Antibody Fv substitutions against ribosomal protein uS19

The target was small ribosomal subunit protein uS19 from Brachyspira hyodysenteriae.

Target sequence: MSRSIKKGPFVDKNLFKKIQAGDNKHQIKTYSRASTIIPEMIGFTINVHNGKTFVAVYIQENMIGHKLGEFAPTRKFISHAGAAKVGKK

Starting Fv, with VH and VL each numbered sequentially: VH: EVQLVESGGGLVQPGGSLRLSCAASGFTFSENSMNWVRQAPGKGLEWVGEIKSKARGYTTHYAESVKGRFTISRDDSKNSLYLQMNSLKTEDTAVYYCARKYVFLDDGNYFYFNLDPWGQGTTVTVSS VL: DIVMTQTPLSLSVTPGQPASISCKSSQSLTVRDVMTFLNWVLQKPGQSPQRLIYEVSNRASGVPDRFSGSGSGTDFTLKISRVEAEDVGVYYCMQILKGYTFGQGTKLEIK

Folding the sequences together gives this model.
Amino acid sequence: MSRSIKKGPFVDKNLFKKIQAGDNKHQIKTYSRASTIIPEMIGFTINVHNGKTFVAVYIQENMIGHKLGEFAPTRKFISHAGAAKVGKK
Amino acid sequence: EVQLVESGGGLVQPGGSLRLSCAASGFTFSENSMNWVRQAPGKGLEWVGEIKSKARGYTTHYAESVKGRFTISRDDSKNSLYLQMNSLKTEDTAVYYCARKYVFLDDGNYFYFNLDPWGQGTTVTVSS
Amino acid sequence: DIVMTQTPLSLSVTPGQPASISCKSSQSLTVRDVMTFLNWVLQKPGQSPQRLIYEVSNRASGVPDRFSGSGSGTDFTLKISRVEAEDVGVYYCMQILKGYTFGQGTKLEIK
């Protein structure tokens, strides 16, 4: 059965320009939590807004295809017995 | 108009050396990874190697058949890509193309084209 | 290395008839159901290669609607619904997931 991919994954235009230019590889900031991690981003540190602050995300090959927001959670986990929940990936 | 023009091909004896050039125009050369691809007479396409853009540290990768003998370099100030070929063998006889790695957004959607455009090619003949 | 296998290696087609080219990869080219790293390239007689289809099914600018690409994972197909004289040349599939590997090429000729 054939399968068609009619649209590419989403990437914010301003973020894409910053990645292509390559200046400030560790100081890039973005609000685009919905942007897909693409191969061009490998080796960058992208500072992704979580609603309150920018979280530094170092891009590795195994992250390709995930969204940036998956690595900049909106709430810190505070671990203690019986109360902590930890997302796995 | 985006263009790539190869030059520097010619006839060389086995064991010899040759340097190919690729002149680029019509795009921001420093932002693009660049590739060499070759085609032996009557044969299909074979990737030779890649040099990454400035943003990706100018790192290079080579096909096993040429590793240690060929060196890819670039000069972004001259919009030029180079292939230094040493210790040439008869099986290196081919038309050599340069090609741009092209990725783009279309209405916010990422597309991974790779190898567009291609140059017109330059012929290398390795013969005794 | 990812091996790309095209079939057939040669096609001879009466003008106006359809053509179909299969390309199989030794490993899946699809990442997380989001991106598939498979392109098609055309080399017309006496010309350098040119882009044709990118990311499985997207036609490059200037490529007629009679060209279509499909597939996923390891199995991909290029179809020409009505072959025309200007379609002659060698068609290559190309993976770009791990390094770059071309299929052997499929030569399309007119009967």

All structures and binding effects described here were inferred by computation, not observed in experiments.

Design 1. The substitution F111Y, in CDR3 of VH, was predicted to improve binding over the starting Fv. VH Phe111 had rested against target Lys7 and Gly8. Tyrosine kept those contacts and added a hydrogen bond to the Gly8 backbone, while VL Asp33 gained a backbone hydrogen bond to target Lys6. The benefit probably came from offering a hydroxyl to the main chain of this target loop without giving up the aromatic ring. This design became the current lead.

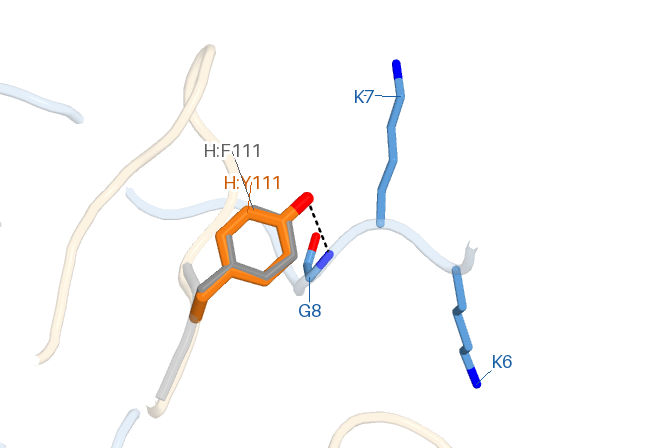
VH F111Y, with the old side chain in gray, the new one in orange, and target Lys6, Lys7 and Gly8 in blue. These views use one predicted model apiece and draw its polar contacts as dashes; a bond that most other predictions lack is treated as absent in the text.

Design 2. Combining R32N in VL CDR1 with N58Q in VL CDR2 was predicted to be deleterious. VL Arg32 had hydrogen bonded to target His66 and to the backbone of target Asn62 and Ile64. The shorter asparagine kept most of this network but no longer reached Asn62. VL Gln58 bonded to the backbone of target Lys6 and VL Met35 met target Ile64, but VL Asp33 lost its bond to Lys6. Reduced reach at VL position 32 may have outweighed the gains, although the substitutions were not tested separately. Neither was kept.

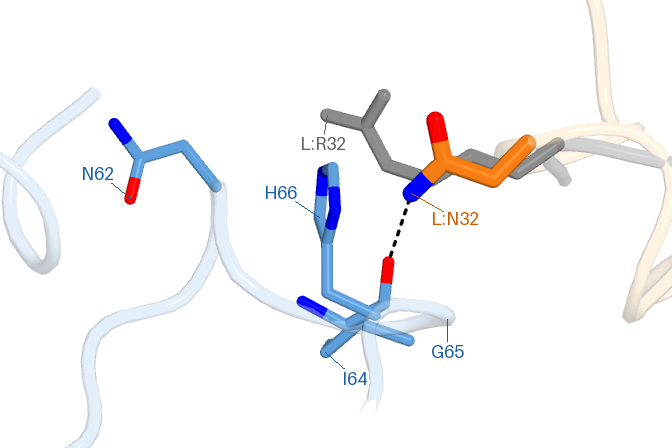
VL R32N beside target Asn62, Ile64, Gly65 and His66.

Design 3. With A55M in VH CDR2 and D33T in VL CDR1, the Fv underperformed the current lead in silico. Methionine lay against target Gly22 and Lys25, whereas the small VH Ala55 had only skimmed the surface. VL Thr33, however, lacked the backbone hydrogen bond that aspartate had made to target Lys6. Either substitution could have been responsible, and the pair was dropped.

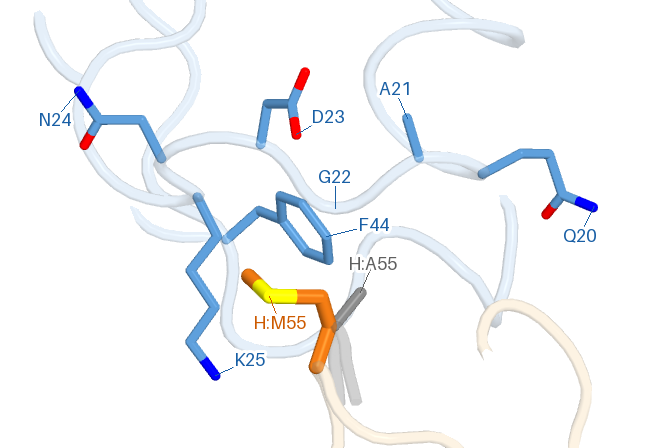
VH A55M with target Gln20 through Lys25 and Phe44.

Design 4. The VH substitutions R56N, in CDR2, and N109E, in CDR3, were together predicted to impair binding severely. VH Arg56 had lain along target Glu40 and bonded to its backbone. Asparagine bonded to the backbone of target Glu40 and Ile42 but gave up the packing. VH Glu109 stayed against target Lys7 and Gly8, as asparagine had, and the bond from VL Asp33 to target Lys6 disappeared. Removing a long, positive side chain from beside an acidic residue may have hurt, but the contacts did not fully explain so large a decline. The current lead was retained.

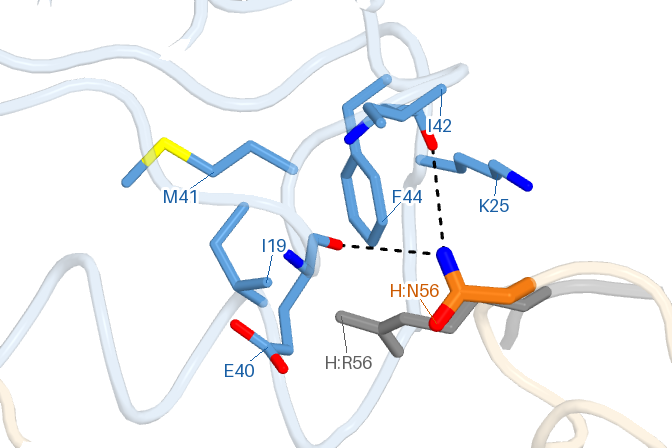
VH R56N near target Glu40, Met41, Ile42 and Phe44.

Design 5. Pairing Y110W in VH CDR3 with V34Y in VL CDR1 was predicted to be deleterious. VH Tyr110 had occupied a largely hydrophobic patch formed by target Pro9, Val11, Phe16, Ile38 and Glu40. Tryptophan stayed there but exchanged Glu40 for Pro39. VL Tyr34 extended from target Pro9 to Thr36 and Gly65, bonding to the Gly65 backbone, while VL Arg32 lost its bonds to the backbone of target Asn62 and Ile64. The added bulk may have disturbed this neighboring polar network. Neither substitution was carried forward.

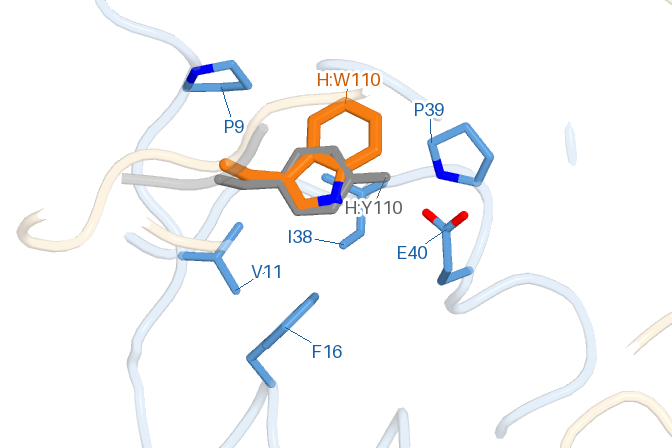
VH Y110W among target Pro9, Val11, Phe16, Ile38, Pro39 and Glu40.

Design 6. An Fv carrying G108N in VH CDR3 and V31W in VL CDR1 outperformed the current lead in silico. VL Trp31 covered target Gly65 as well as Ile64, which valine had already touched, and the binding pose shifted. The main-chain hydrogen bond to target Val11 passed from VH Gly108 to VH Asn109, which left target Lys7 and Gly8 for Phe10. VH Asn108 itself only grazed Phe10. VH Tyr110 lost its main-chain bond to target Pro9 and met target Lys7.

The loop thus appeared to have slid along the target by one residue, perhaps because asparagine allows fewer backbone conformations than glycine. The gain could not be assigned to either substitution alone, and both entered the current lead.

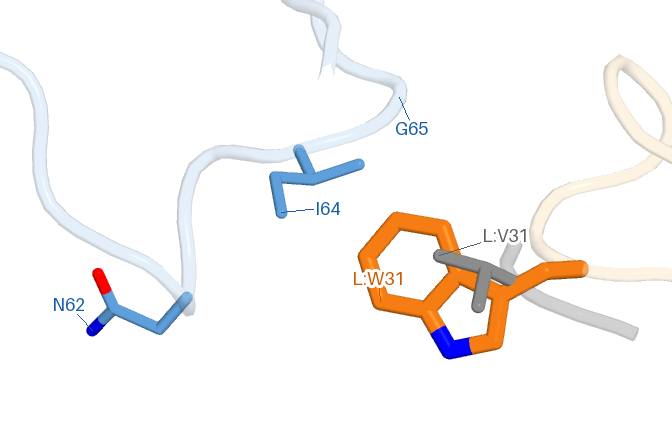
VL V31W beside target Asn62, Ile64 and Gly65.

Design 7. A55S in VH CDR2, together with M35L in VL CDR1, was predicted to be neutral. Like alanine, VH Ser55 touched target Phe44 and bonded through its backbone to target Lys25, so its hydroxyl added nothing evident. VL Leu35 kept target Pro9 but fell short of Ile38 and Ile64, which the longer methionine had reached. VH Arg56 meanwhile gained contact with target Pro39. These small changes may have offset one another, and the current lead stood.

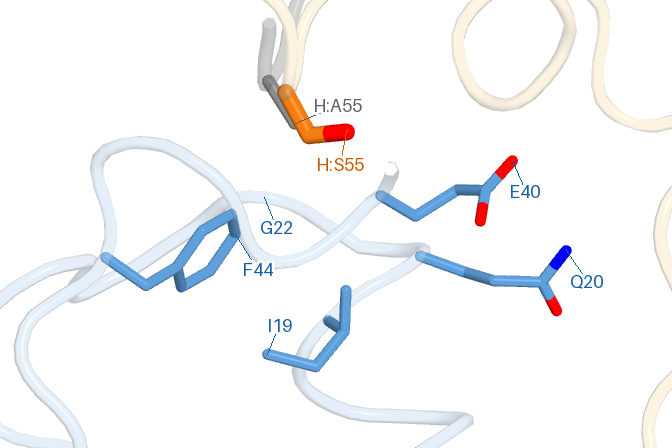
VH A55S with target Ile19, Gln20, Gly22, Glu40 and Phe44.

Design 8. Y112A in VH CDR3, combined with W31V and M35F in VL CDR1, was predicted to be beneficial. VL Phe35 retained methionine's contacts with target Pro9, Ile38 and Ile64 and added Thr36 and Gly65; a broad, rigid ring plausibly suited this mostly nonpolar surface. The other substitutions removed contacts. The restored VL Val31 scarcely reached target Ile64, and VH Ala112 gave up tyrosine's contacts with target Lys7 and Gly8, including a hydrogen bond to the Gly8 backbone.

Elsewhere, VH Asn109 gained target Lys13 and VH Tyr111 gained target Pro39, while VH Tyr110 left target Lys7. Trimming bulky residues may have let the loops settle, but the individual contributions were not resolved. All three substitutions passed into the current lead.

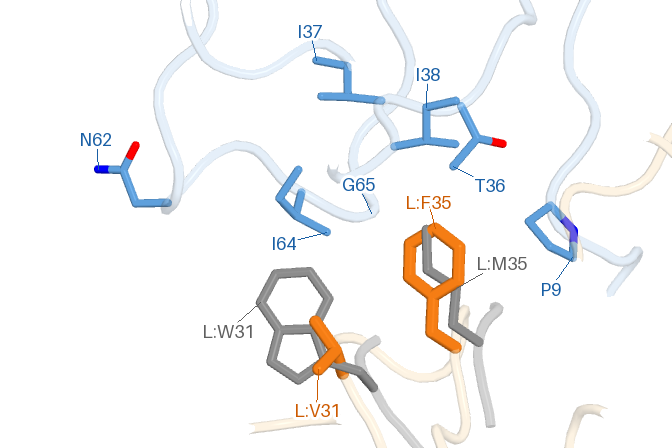
VL M35F and W31V with target Pro9, Thr36, Ile38, Ile64 and Gly65.

Design 9. The combination of A55W in VH CDR2 and V34Y in VL CDR1 roughly matched the current lead in silico. VH Trp55 traded target Phe44 for Ala21 and Gly22, bonded to the Ala21 backbone and kept the bond to target Lys25. VL Tyr34 spread over target Lys7, Gly8 and Pro9 and bonded to the Gly65 backbone. As in design 5, however, VL Arg32 lost its bonds to target Asn62 and Ile64. This recurrence suggested that VL Tyr34 made its contacts at the arginine's expense. The pair was not adopted.

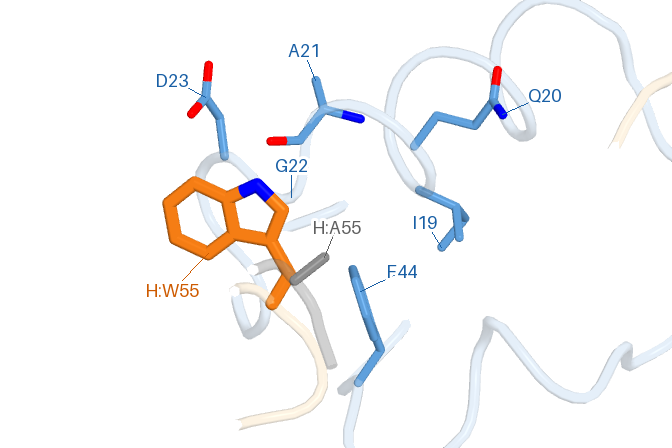
VH A55W beside target Ile19 through Asp23 and Phe44.

Design 10. On its own, L105M in VH CDR3 was predicted to impair binding. VH Leu105 had nestled among target Val11, Lys13 and Phe16, where a loop met a helix. Methionine kept Val11 and Phe16 but lost Lys13. Since both side chains are hydrophobic, shape was the likelier cause: branched leucine seemed to fill the site better than the more flexible methionine. Leucine was retained.

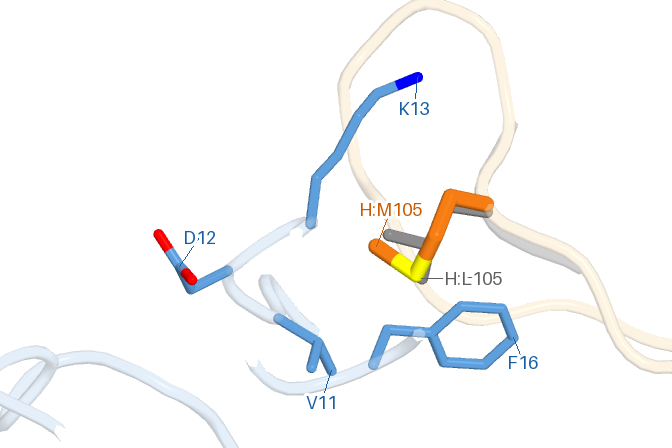
VH L105M with target Val11, Asp12, Lys13 and Phe16.

Design 11. A design bearing L105I and Y110K in VH CDR3 and S57E in VL CDR2 underperformed in silico. VH Ile105 touched the same target residues as leucine, and VL position 57 made no lasting contact before or after. VH Lys110 remained against target Gly8 and Pro9 but lost tyrosine's contact with Phe10, and VH Asn109 parted from target Lys13. Replacing a ring with a positive charge beside an aromatic residue, in a lysine-rich stretch of the target, was a plausible but unisolated cause. None of the substitutions was kept.

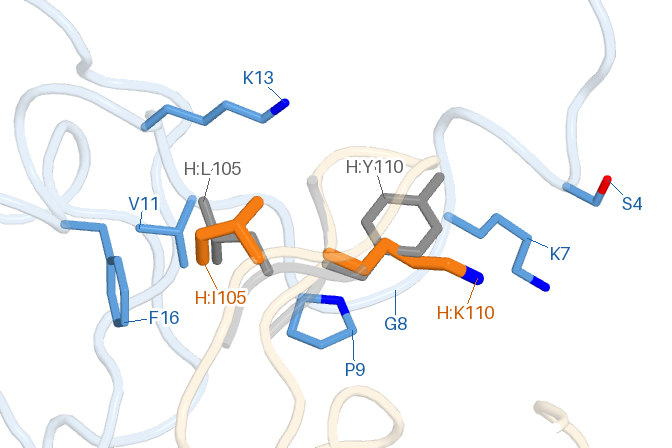
VH Y110K and L105I near target Lys7, Gly8, Pro9, Val11, Lys13 and Phe16.

Design 12. Together, L105N in VH CDR3 and E55Q in VL CDR2 were predicted to be deleterious. VH Asn105 still touched target Lys13 and Phe16, but replaced nonpolar contact with Val11 by a hydrogen bond to its backbone. VL Gln55 lost only a marginal contact with target Pro9. The pose shifted: VH Asn108 took over target Phe10 and Val11 from VH Asn109 and bonded to the target Lys13 backbone, while VH Val103 lost its backbone bond to target Gln20. The new polar contacts apparently did not repay the disruption, and the current lead was unchanged.

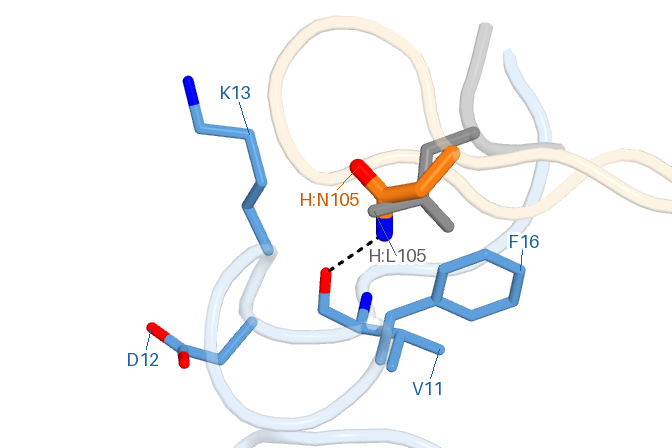
VH L105N beside target Val11, Asp12, Lys13 and Phe16.

Design 13. Little change in binding was predicted for R32K with D33G, both in VL CDR1. Lysine, a long, positive hydrogen bond donor like arginine, preserved the bonds to the backbone of target Asn62 and Ile64. It still touched target His66, although the hydrogen bond to that residue and the contact with Gly65 were lost. Glycine removed only the slight contact of VL Asp33 with target Lys6. Comparison with design 2 suggested that reaching the target backbone mattered more than bonding to His66. The current lead was kept.

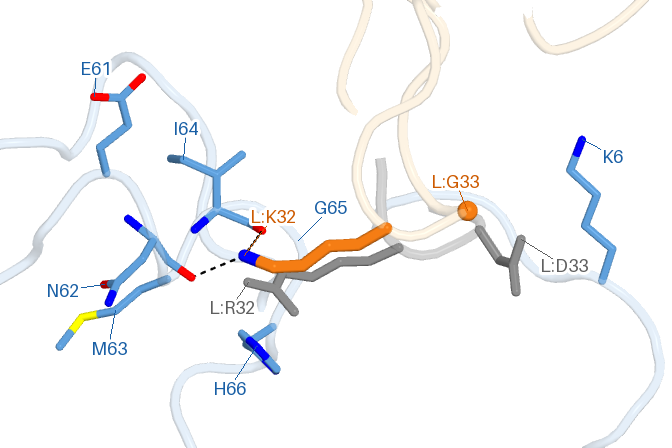
VL R32K and D33G with target Lys6 and Glu61 through His66.

Design 14. R56Y in VH CDR2 was predicted to be neutral. Tyrosine lay against target Glu40, as arginine had, and also reached Phe44. Its hydrogen bond went to the target backbone at Glu40 instead of Pro39, and VH Glu31 gained contact with target Ala21. A positive charge therefore seemed dispensable here, provided that the side chain could both pack and hydrogen bond. The substitution was not carried forward.

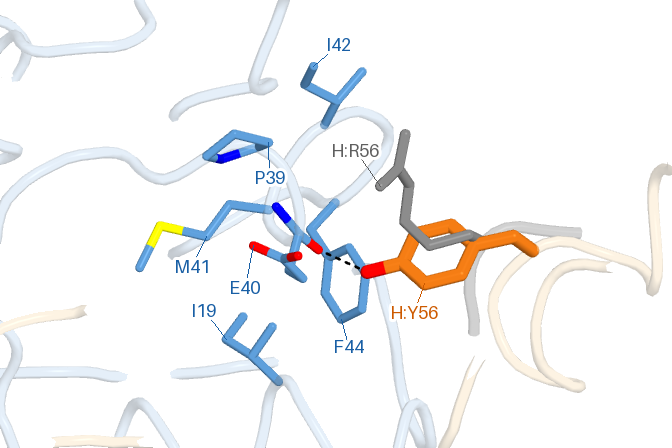
VH R56Y near target Pro39, Glu40, Ile42 and Phe44.

Design 15. Made alone, L105N in VH CDR3 underperformed the current lead in silico. Asparagine again bonded to the backbone of target Val11, but of leucine's packing partners it retained only Phe16. VH Asn109 also lost target Lys13. The substitution was thus unfavorable even without the VL change of design 12, probably because a small polar amide could not replace leucine's hydrophobic surface. It was discarded.

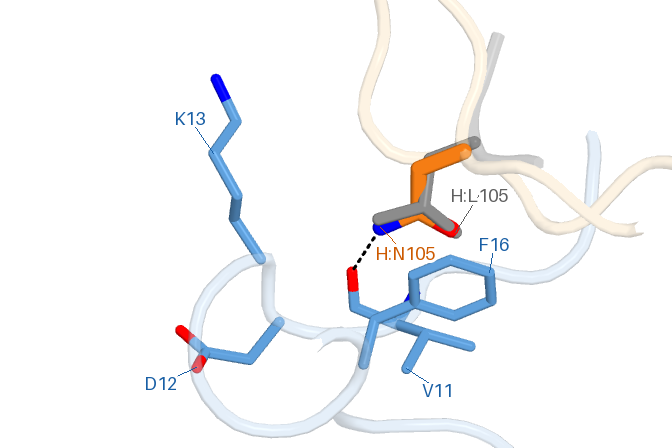
VH L105N among target Val11, Asp12, Lys13 and Phe16.

Design 8 was the best of the series and was predicted to bind far better than the starting Fv, with a confidently modelled interface. It differed from the start by G108N, F111Y and Y112A in VH and by M35F in VL.

Final sequence: VH: EVQLVESGGGLVQPGGSLRLSCAASGFTFSENSMNWVRQAPGKGLEWVGEIKSKARGYTTHYAESVKGRFTISRDDSKNSLYLQMNSLKTEDTAVYYCARKYVFLDDNNYYAFNLDPWGQGTTVTVSS VL: DIVMTQTPLSLSVTPGQPASISCKSSQSLTVRDVFTFLNWVLQKPGQSPQRLIYEVSNRASGVPDRFSGSGSGTDFTLKISRVEAEDVGVYYCMQILKGYTFGQGTKLEIK

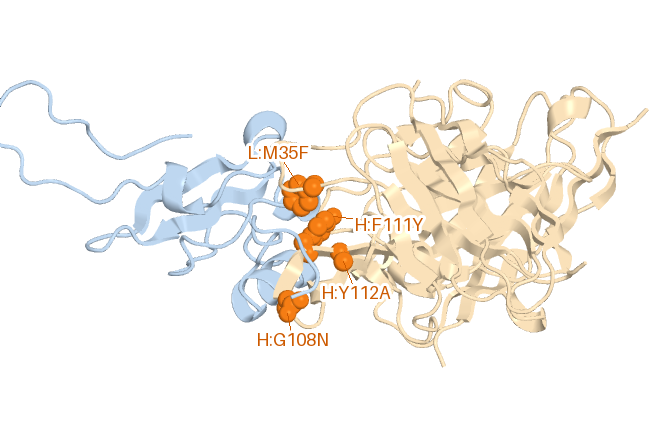
The final complex, with the target in pale blue, the Fv in pale orange, and side chains that differed from the start as orange spheres.

The predictions favored a binder whose VH CDR3 followed the target loop from Gly8 to Val11, with VH Asn109 and Tyr111 pairing main chain to main chain with target Val11 and Pro9, respectively. Tyrosine suited VH position 111, where it finally covered target Pro9, Ile38 and Pro39 and hydrogen bonded to Glu40, the salt bridge partner of VH Lys101. An aromatic ring at VH position 110 lay over target Gly8 to Phe10. VH Val103 and Leu105 supplied aliphatic contact around target Phe16, and leucine was preferred at 105 to both methionine and asparagine.

In VL CDR1, the best model placed phenylalanine at position 35 against target Pro9, Ile38 and Ile64, with a compact valine at 34. VL position 32 appeared to need a long donor, arginine or lysine, for the backbone of target Asn62 and Ile64. VH CDR2 was more permissive, accepting arginine or tyrosine at 56, while no design that enlarged VH Ala55 gained an advantage. Designs that shortened VL Arg32 or VH Arg56 to asparagine, or replaced VH Tyr110, were disfavored, although each carried other substitutions too. Overall, the predictions argued against adding bulk or hydrogen bonds at the cost of fitted hydrophobic contacts or existing bonds to the target backbone.